# Recognition of a PadR-like regulator by a minibinder

The target is a PadR-like family transcriptional regulator from the Terrabacteria group.

Target sequence: MDTSALLTQMRRGALEACVLALLEDEARYGFELVQRLGQAPALLTSEGTIYPLLSRLHRERLVETEWRESPAGPPRKYYRLTPRGREALAVFRQQWVEFRDAVDGVLGTSRTGGDTWSATVTPTTESGT

Starting binder sequence: MSNKEEAEDLQERIARVQEKLAELRAQGKGPSPDSKEFRWLLYELERLYDKLIDVEERMKEEQ

Folding the sequences together gives this model.
Amino acid sequence: MDTSALLTQMRRGALEACVLALLEDEARYGFELVQRLGQAPALLTSEGTIYPLLSRLHRERLVETEWRESPAGPPRKYYRLTPRGREALAVFRQQWVEFRDAVDGVLGTSRTGGDTWSATVTPTTESGT
Amino acid sequence: MSNKEEAEDLQERIARVQEKLAELRAQGKGPSPDSKEFRWLLYELERLYDKLIDVEERMKEEQ
Repeated sequence: MDTSALLTQMRRGALEACVLALLEDEARYGFELVQRLGQAPALLTSEGTIYPLLSRLHRERLVETEWRESPAGPPRKYYRLTPRGREALAVFRQQWVEFRDAVDGVLGTSRTGGDTWSATVTPTTESGT
Repeated sequence: MSNKEEAEDLQERIARVQEKLAELRAQGKGPSPDSKEFRWLLYELERLYDKLIDVEERMKEEQ
């Protein structure tokens, strides 16, 4: 019934994977992650969401941290994937595809791959596939 | 100070830093290499969240 709580649960699980994905190519400092995730408004991120998540990922040994000095300002805490973090991301990607397909199937938002489309299915072909 | 009181104090300090960050953003002083106040507030915010997570973990262990 409470759609706000449901959306919060869905968002939380995906945000962990999004953070790990942003660290796949290089280490990044905390505010950089906030800025990059903030470019996707549907993720509804902020400092108050991302920093506790980063601390949790560190406790779970999915990321590691390093404080680096900055010549013109405060130290920055850099995050990078551990081998466990890289494995967790790979598993999430595989499971996400199956989860997404299952949810879309139940919600009726699936693509109709392999279906005959005969008169039993609404005309999504109008969308120009 | 109890763990609960410490957590409440940390949450209040976090809210104050977030308010200051919002004020700076409203003034057009968002993140930039020359905005030293903004960068020090972010540093403080990150430290406060680390402390809060530690306190919350201790509170979980008290159960």

All structures and effects on binding described here are computed predictions, not measurements.

## The target's strands and proline-rich loop

The first step introduces p.Tyr43Leu in the binder's second helix, and for binding to the target this is predicted to be harmful. Tyr43 rests against the target's Trp67, Pro74 and Pro75, whereas the leucine variant cannot be placed reliably on the target. Aromatic rings stack well with tryptophan and proline, and a smaller, branched side chain probably cannot cover the same surface. The starting design remains the reference, the best design so far.

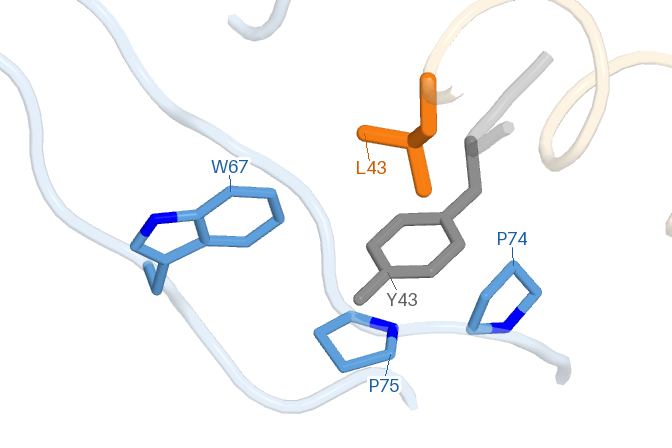
The p.Tyr43Leu site beside Trp67, Pro74 and Pro75, with the old side chain in gray, the new one in orange and target residues in blue. Dashes in these pictures mark polar contacts in a single prediction; the text counts only contacts that most of the models share.

Predicted binding with p.Arg39Glu and p.Tyr49Gln, both in the second helix, improves greatly. Arg39 hydrogen-bonds to the target's Ser70 but sits near the like-charged Arg76. Glu39 forms a salt bridge with that arginine and still meets Pro74. Tyr49 lies against the target's Tyr51 and Pro52, while Gln49 hydrogen-bonds to the Tyr51 backbone and contacts Ser55. Relief of repulsion and the backbone bond could each contribute, and both mutations enter the reference.

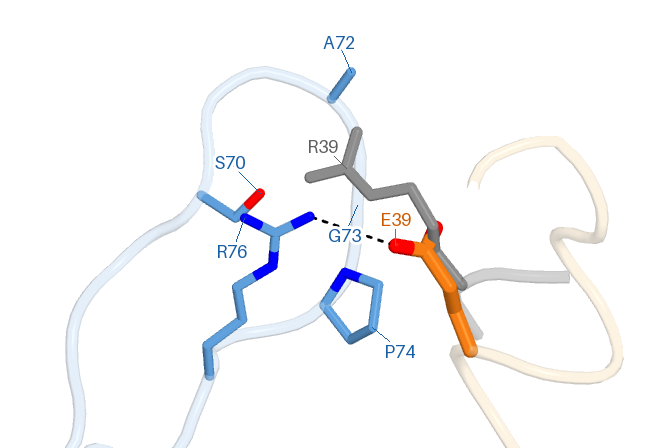
The p.Arg39Glu site with target residues Ser70, Pro74 and Arg76.

## Around the target's Phe31, Tyr51 and Lys77

Of the reference and a variant carrying p.Ser32Met and p.Glu46Gln, the better predicted binder is the reference. In the binder's loop, Met32 makes fuller contact with the target's Phe31 than serine does. In the second helix, Gln46 retains glutamate's contacts with the target's Trp67 and Lys77 and its hydrogen bond to Tyr79, but leaves Tyr51. The binder's Leu42, Leu45 and Gln49 also lose contacts, suggesting a looser fit along the helix.

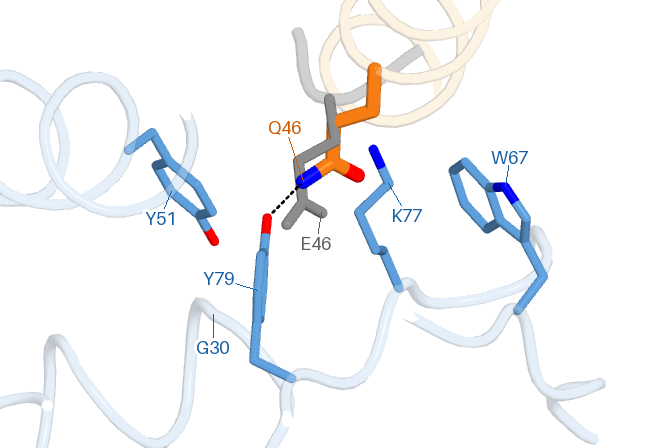
The p.Glu46Gln site with target residues Tyr51, Trp67, Lys77 and Tyr79.

Following p.Phe38Ile and p.Arg47Pro, the binder is expected to bind much more weakly. In the reference, Phe38 leans on the target's Phe31 and Glu47, and the binder's Arg47 only grazes the target's Trp67. The variant has no dependable bound arrangement. Proline may disrupt the second helix, which holds both positions, and isoleucine removes an aromatic contact, so either could be responsible.

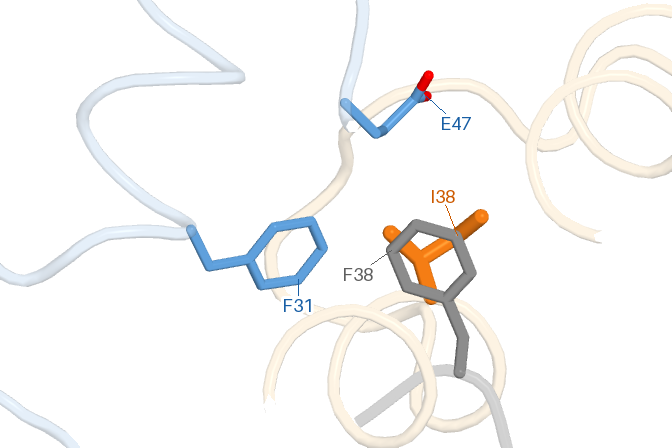
The p.Phe38Ile site with target residues Phe31 and Glu47.

With p.Arg25Gln and p.Glu46Asp introduced, predicted affinity falls. On the first helix, Arg25 forms a salt bridge with the target's Glu47, which Gln25 replaces with a neutral hydrogen bond. Asp46 keeps its charge and still meets the target's Trp67 and Lys77, but seems too short to reach Tyr51 or bond to Tyr79. The binder's Leu42 gains the target's Tyr29, while Phe38 loses Glu47. Neither mutation is kept.

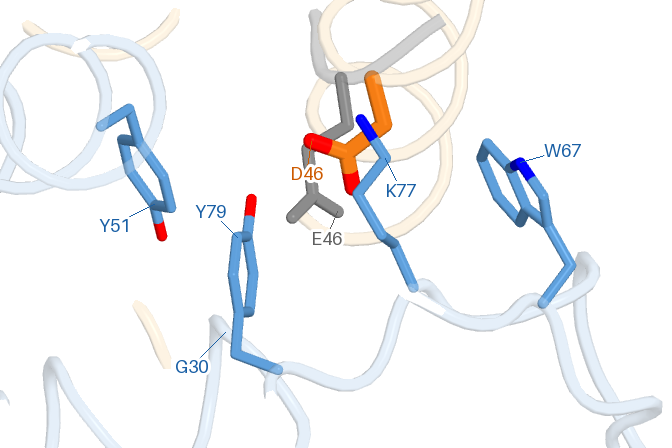
The p.Glu46Asp site with target residues Tyr51, Trp67, Lys77 and Tyr79.

For binding to the target, the pair p.Phe38Met and p.Glu46Ile is predicted to be very harmful, and the variant's placement is uncertain. Methionine lacks the flat ring that Phe38 presents to the target's Phe31. Isoleucine can neither hydrogen-bond to the target's Tyr79 nor complement the charge of Lys77, as Glu46 can. The two effects cannot be separated.

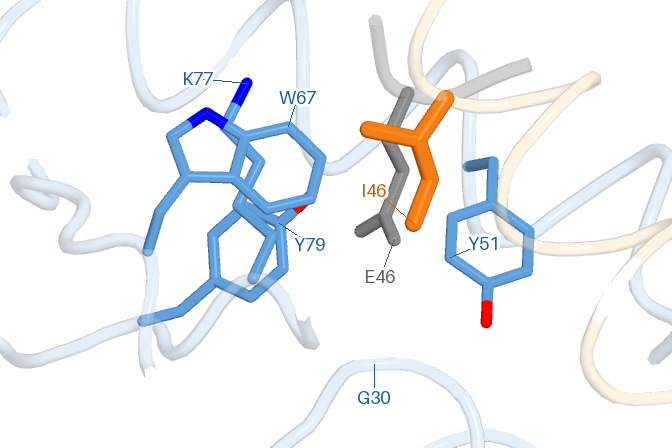
The p.Glu46Ile site with target residues Tyr51, Lys77 and Tyr79.

Modelled binding with p.Asp50Phe worsens. Asp50, on the second helix, hydrogen-bonds to the target's Trp67 and forms a salt bridge with Lys77. Phenylalanine instead spreads across the target's Leu54, Ser55, His58, Lys77 and Tyr79, and contacts shift elsewhere along the helix. The broader nonpolar contact apparently does not repay the loss of well-matched polar interactions, so Asp50 stays.

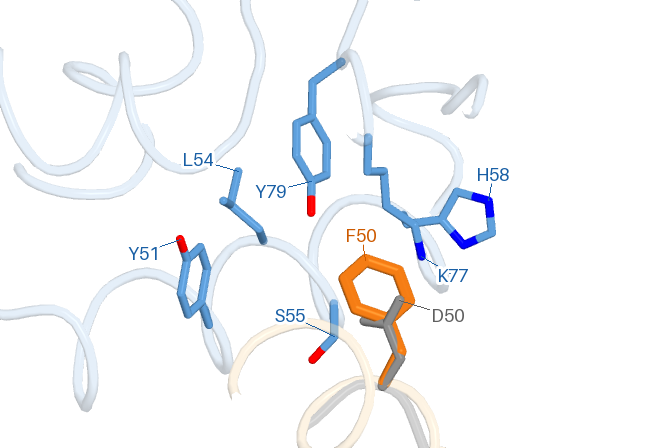
The p.Asp50Phe site with target residues Leu54, Ser55, His58, Lys77 and Tyr79, with the old binder laid onto the new pose.

Between the reference and a variant with p.Leu21Phe and p.Glu46Gln, the prediction favors the reference. On the first helix, Phe21 meets the target's Glu47 as leucine does, finding no new partner. Gln46 again keeps its bond to the target's Tyr79 and loses Tyr51. The binder's Trp40 gains a contact, but Leu42, Gln49 and Ile53 each lose one. The recurring pattern casts suspicion on Gln46 without isolating it.

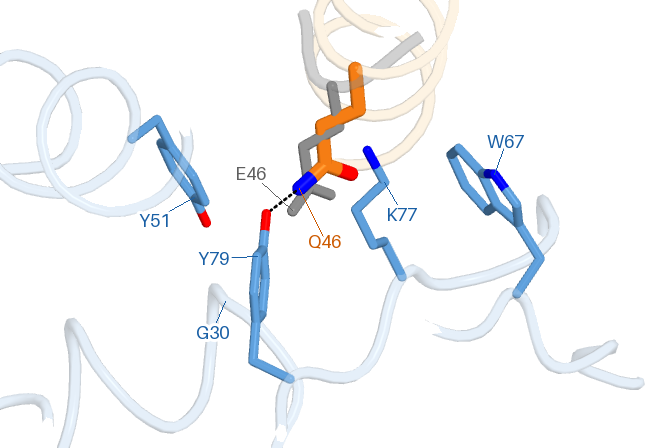
The p.Glu46Gln site with target residues Tyr51, Trp67, Lys77 and Tyr79.

Following p.Glu39Tyr and p.Glu46Lys, the binder is predicted to bind far more weakly, and no trustworthy complex emerges. Tyrosine cannot reproduce the salt bridge from Glu39 to the target's Arg76. Lysine at binder position 46 would bring a positive charge beside the target's Lys77. Repulsion is a plausible cause, though the paired change leaves it unproven.

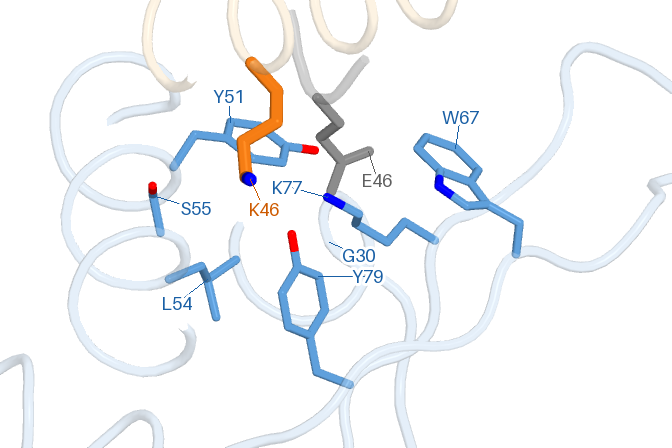
The p.Glu46Lys site with target residues Tyr51, Trp67, Lys77 and Tyr79.

## The binder's loop and first helix

With p.Pro33Ala introduced in the loop, computed affinity falls. Pro33 only brushes the target's Phe31 and Gln35, and alanine makes no lasting contact. The binder's Pro31 and Trp40 gain interactions, while Gln49 and Ile53 lose the target's Ser55 and His58. Such light local contact hardly explains the result; proline may instead help by stiffening the loop. It is retained.

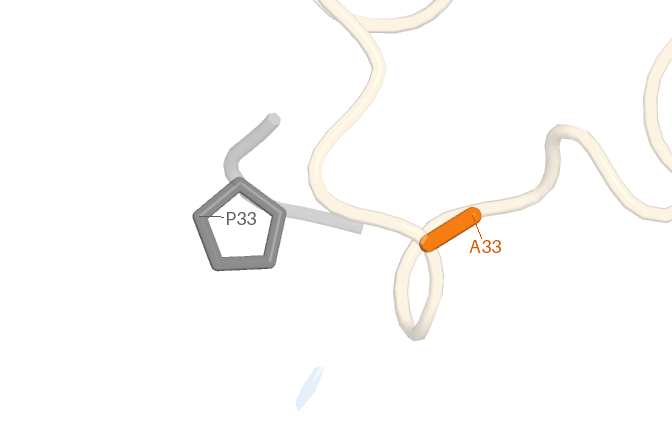
The p.Pro33Ala site, with the old binder laid onto the new pose and no target residue close enough to be drawn.

For binding to the target, p.Gln18Leu in the first helix is predicted to be beneficial. Gln18 skims the target's Pro52, whereas leucine lightly touches Glu47, Gly48 and Pro52. The binder's Glu46 also gains close contact with the target's Tyr79. These changes are subtle, but leucine favors a helix and may suit the exposed surface around glycine and proline. Leu18 joins the reference.

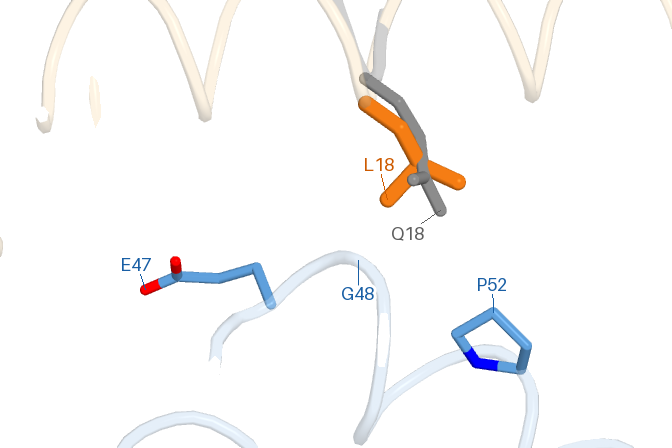
The p.Gln18Leu site with target residues Glu47, Gly48 and Pro52.

## Along the target's helix from Tyr51 to Arg59

Predicted binding with p.Gln49His worsens. Histidine lies against the target's Pro52 and gives up glutamine's hydrogen bond to the Tyr51 backbone. The binder's Phe38 trades the target's Glu47 for Phe31, and Glu46 and Ile53 lose contacts. Like the original tyrosine, histidine meets Pro52 without making the backbone bond, which suggests that a flexible amide fits here better than a ring. Gln49 stays.

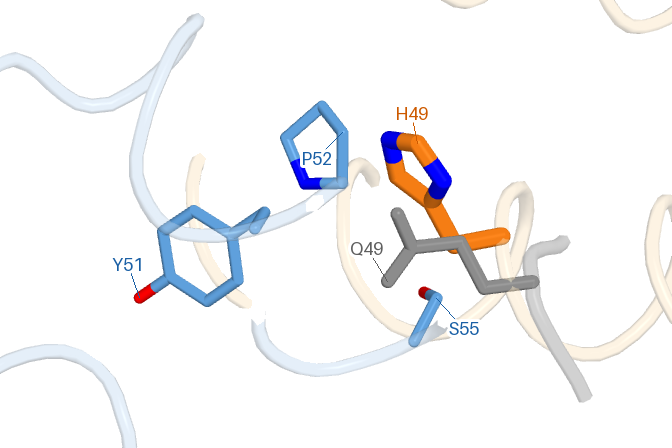
The p.Gln49His site with target residues Tyr51, Pro52 and Ser55.

Of the reference and the variant with p.Gln49Thr and p.Ile53Tyr, the better predicted binder is the reference, by a wide margin. Threonine seems too short for the bond to the target's Tyr51 backbone and scarcely reaches Ser55. One helical turn along, Tyr53 contacts the target's Arg59 in place of isoleucine's partner, His58. The lost bond fits the preceding step, although the bulkier tyrosine may add to the cost.

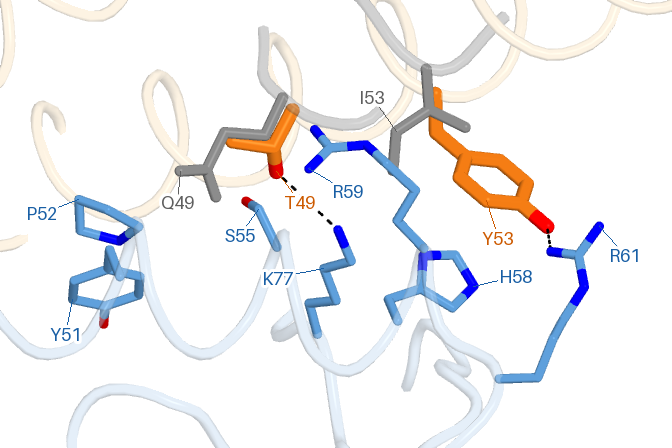
The p.Gln49Thr and p.Ile53Tyr sites with target residues Tyr51, Ser55, His58 and Arg59.

Following p.Leu45Phe and p.Glu56Ala in the second helix, the binder is expected to bind much more weakly. Phe45 contacts the target's Tyr51, as leucine does, but the binder's neighboring Glu46 switches its hydrogen bond from Tyr79 to Tyr51. Ala56 abandons the salt bridge to the target's Arg59, and Ile53 loses His58. Crowding in the middle of the helix and a missing anchor near its end are both plausible causes.

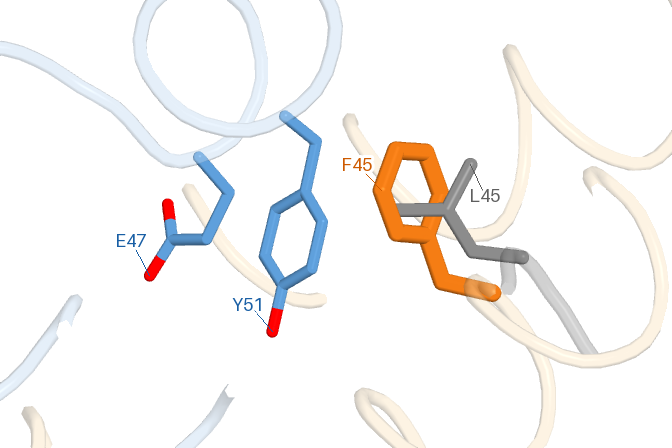
The p.Leu45Phe site with target residues Glu47 and Tyr51.

## The patch around the target's Phe31 and Gln35

With p.Pro31Ser and p.Glu39Met introduced, predicted affinity rises. In the binder's loop, Ser31 exchanges proline's contact with the target's Phe31 for a backbone hydrogen bond to Gln35. Met39 gives up the salt bridge to the target's Arg76 but spans Phe31 and Pro74. The binder's Pro33 and Phe38 also settle against Phe31, suggesting a better-enclosed hydrophobic patch. Credit cannot be divided, but the salt bridge appears dispensable in this setting. Both mutations enter the reference.

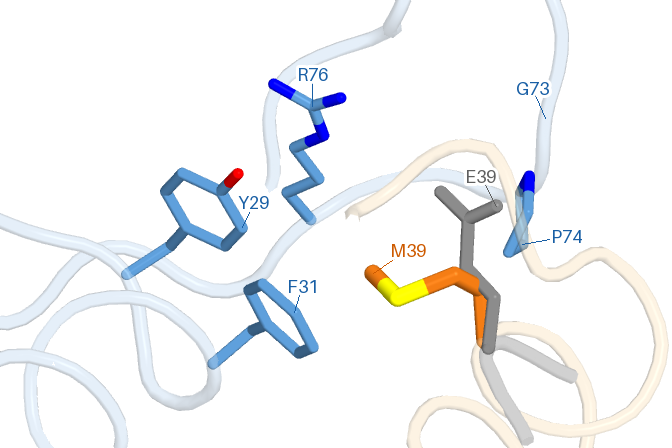
The p.Glu39Met site with target residues Phe31, Pro74 and Arg76.

For binding to the target, the combination of p.Phe38Glu and p.Glu46Gln is predicted to be very harmful. Glu38 still touches the target's Phe31 but places a negative charge near Glu47. Gln46 preserves glutamate's contacts this time, including the target's Tyr51. The binder's Ser31 and Gln49 lose their hydrogen bonds, and Met39 leaves Phe31. Repulsion at position 38 may compound the loss of charge at 46.

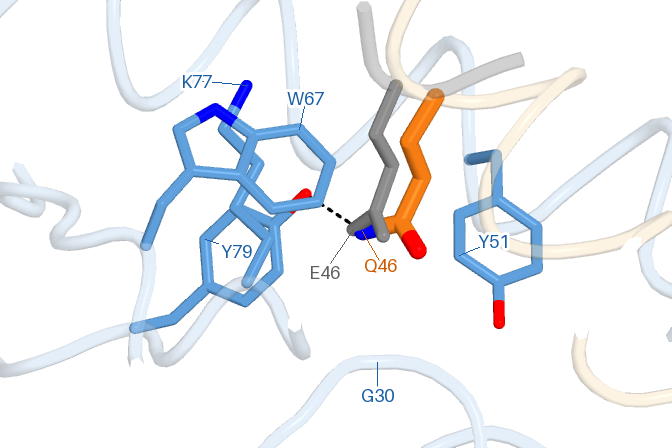
The p.Glu46Gln site with target residues Tyr51, Trp67, Lys77 and Tyr79.

## Charged sites and the surface near the target's Glu47

Modelled binding with p.Asp50Asn worsens sharply, and the variant finds no reliable position on the target. Asparagine is nearly the size of aspartate and could hydrogen-bond to the target's Trp67, but cannot form the salt bridge with Lys77. Together with the phenylalanine result, this points to a need for negative charge. Phenylalanine's added contacts may explain why it fares less badly.

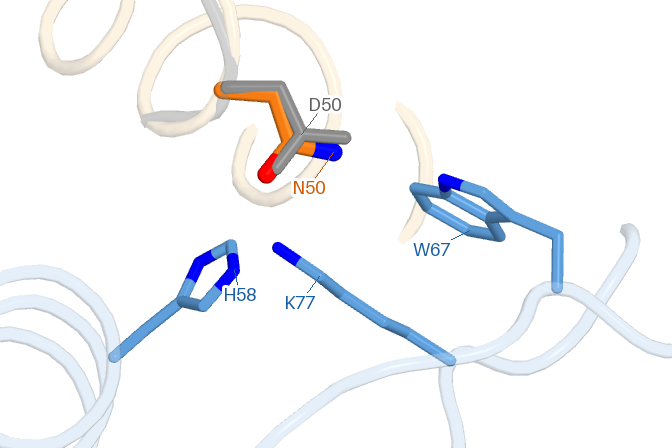
The p.Asp50Asn site with target residues His58, Trp67 and Lys77, with the variant laid onto the earlier design's pose.

Between the reference and a variant with p.Arg25His and p.Glu56Gln, the prediction strongly favors the reference. Shorter and mostly neutral, His25 hardly reaches the target's Glu47, while Gln56 offers Arg59 only a hydrogen bond. Both salt bridges thus disappear. The binder's Leu18 also loses the target's Glu47 and Gly48, and Ser31 its bond to Gln35, consistent with the first helix and loop loosening.

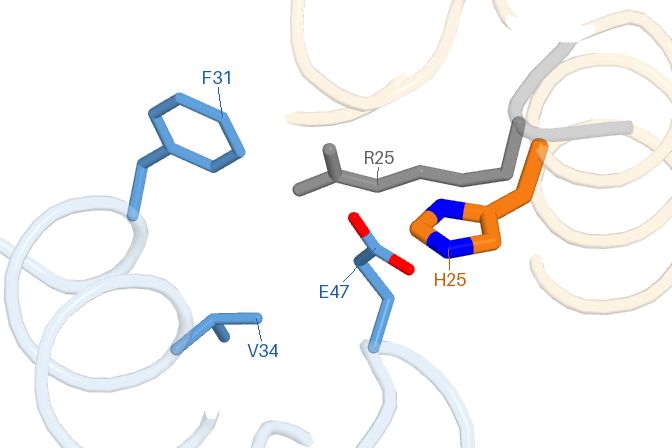
The p.Arg25His site with target residues Phe31, Val34 and Glu47.

Following p.Leu18Tyr and p.Arg47Tyr, the binder is predicted to bind more weakly. In the current reference, Leu18 sits against the target's Glu47 and Gly48; tyrosine shifts to Gly48, Tyr51 and Pro52. At binder position 47, tyrosine makes only glancing contact with the target's Trp67, against which arginine now rests. The binder's Ser31 loses its bond to Gln35. Either ring may disturb the fit, and neither is kept.

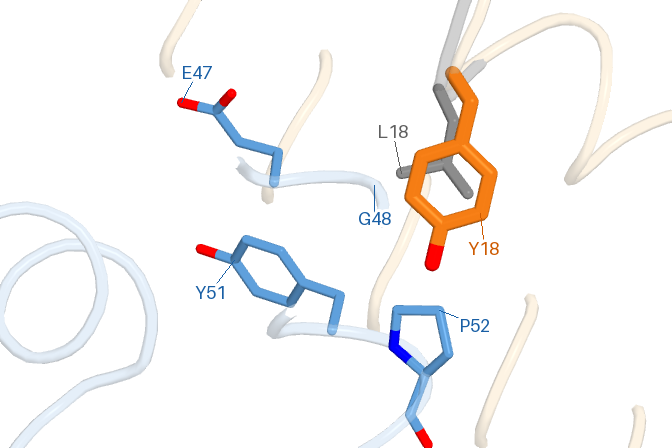
The p.Leu18Tyr site with target residues Glu47, Gly48, Tyr51 and Pro52.

## The resulting interface

The best design overall carries p.Gln18Leu, p.Pro31Ser, p.Arg39Met and p.Tyr49Gln. It is predicted to bind far better than the starting design, with a confidently modelled interface.

Final binder sequence: MSNKEEAEDLQERIARVLEKLAELRAQGKGSSPDSKEFMWLLYELERLQDKLIDVEERMKEEQ

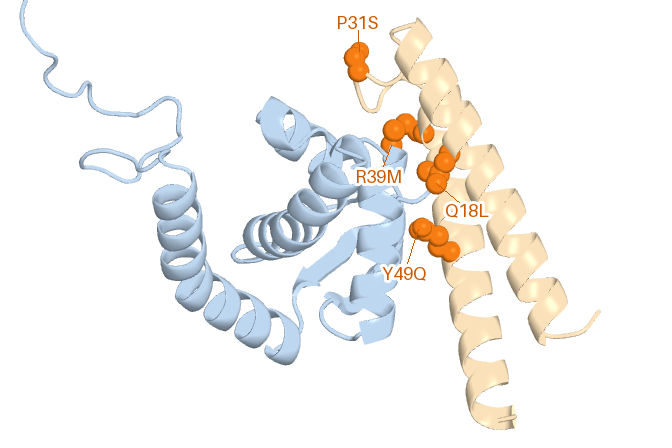
The whole final complex, with the target in pale blue, the binder in pale orange and the side chains that differ from the start as orange spheres.

The predictions favor a binder whose second helix carries most of the interface. Single mutations support an aromatic Tyr43 against the target's Trp67, Pro74 and Pro75, a negatively charged Asp50 beside Lys77, and a flexible Gln49 reaching the Tyr51 backbone. They also support leucine at binder position 18 and proline at 33.

Paired mutations give less certain guidance. They favor keeping the binder's Glu46, whose length and charge suit the target's Tyr79 and Lys77, along with Arg25 and Glu56 for salt bridges to the target's Glu47 and Arg59. The target's Phe31 appears to want nonpolar company from Phe38 and Met39, with Ser31 bonding through its backbone to Gln35 nearby.

The predictions disfavor neutralizing Asp50 and, more tentatively, putting proline within the second helix or like charges beside the target's Glu47, Arg76 or Lys77. They also argue against adding rings merely to enlarge the contact surface, especially where a ring displaces a well-placed hydrogen bond or salt bridge.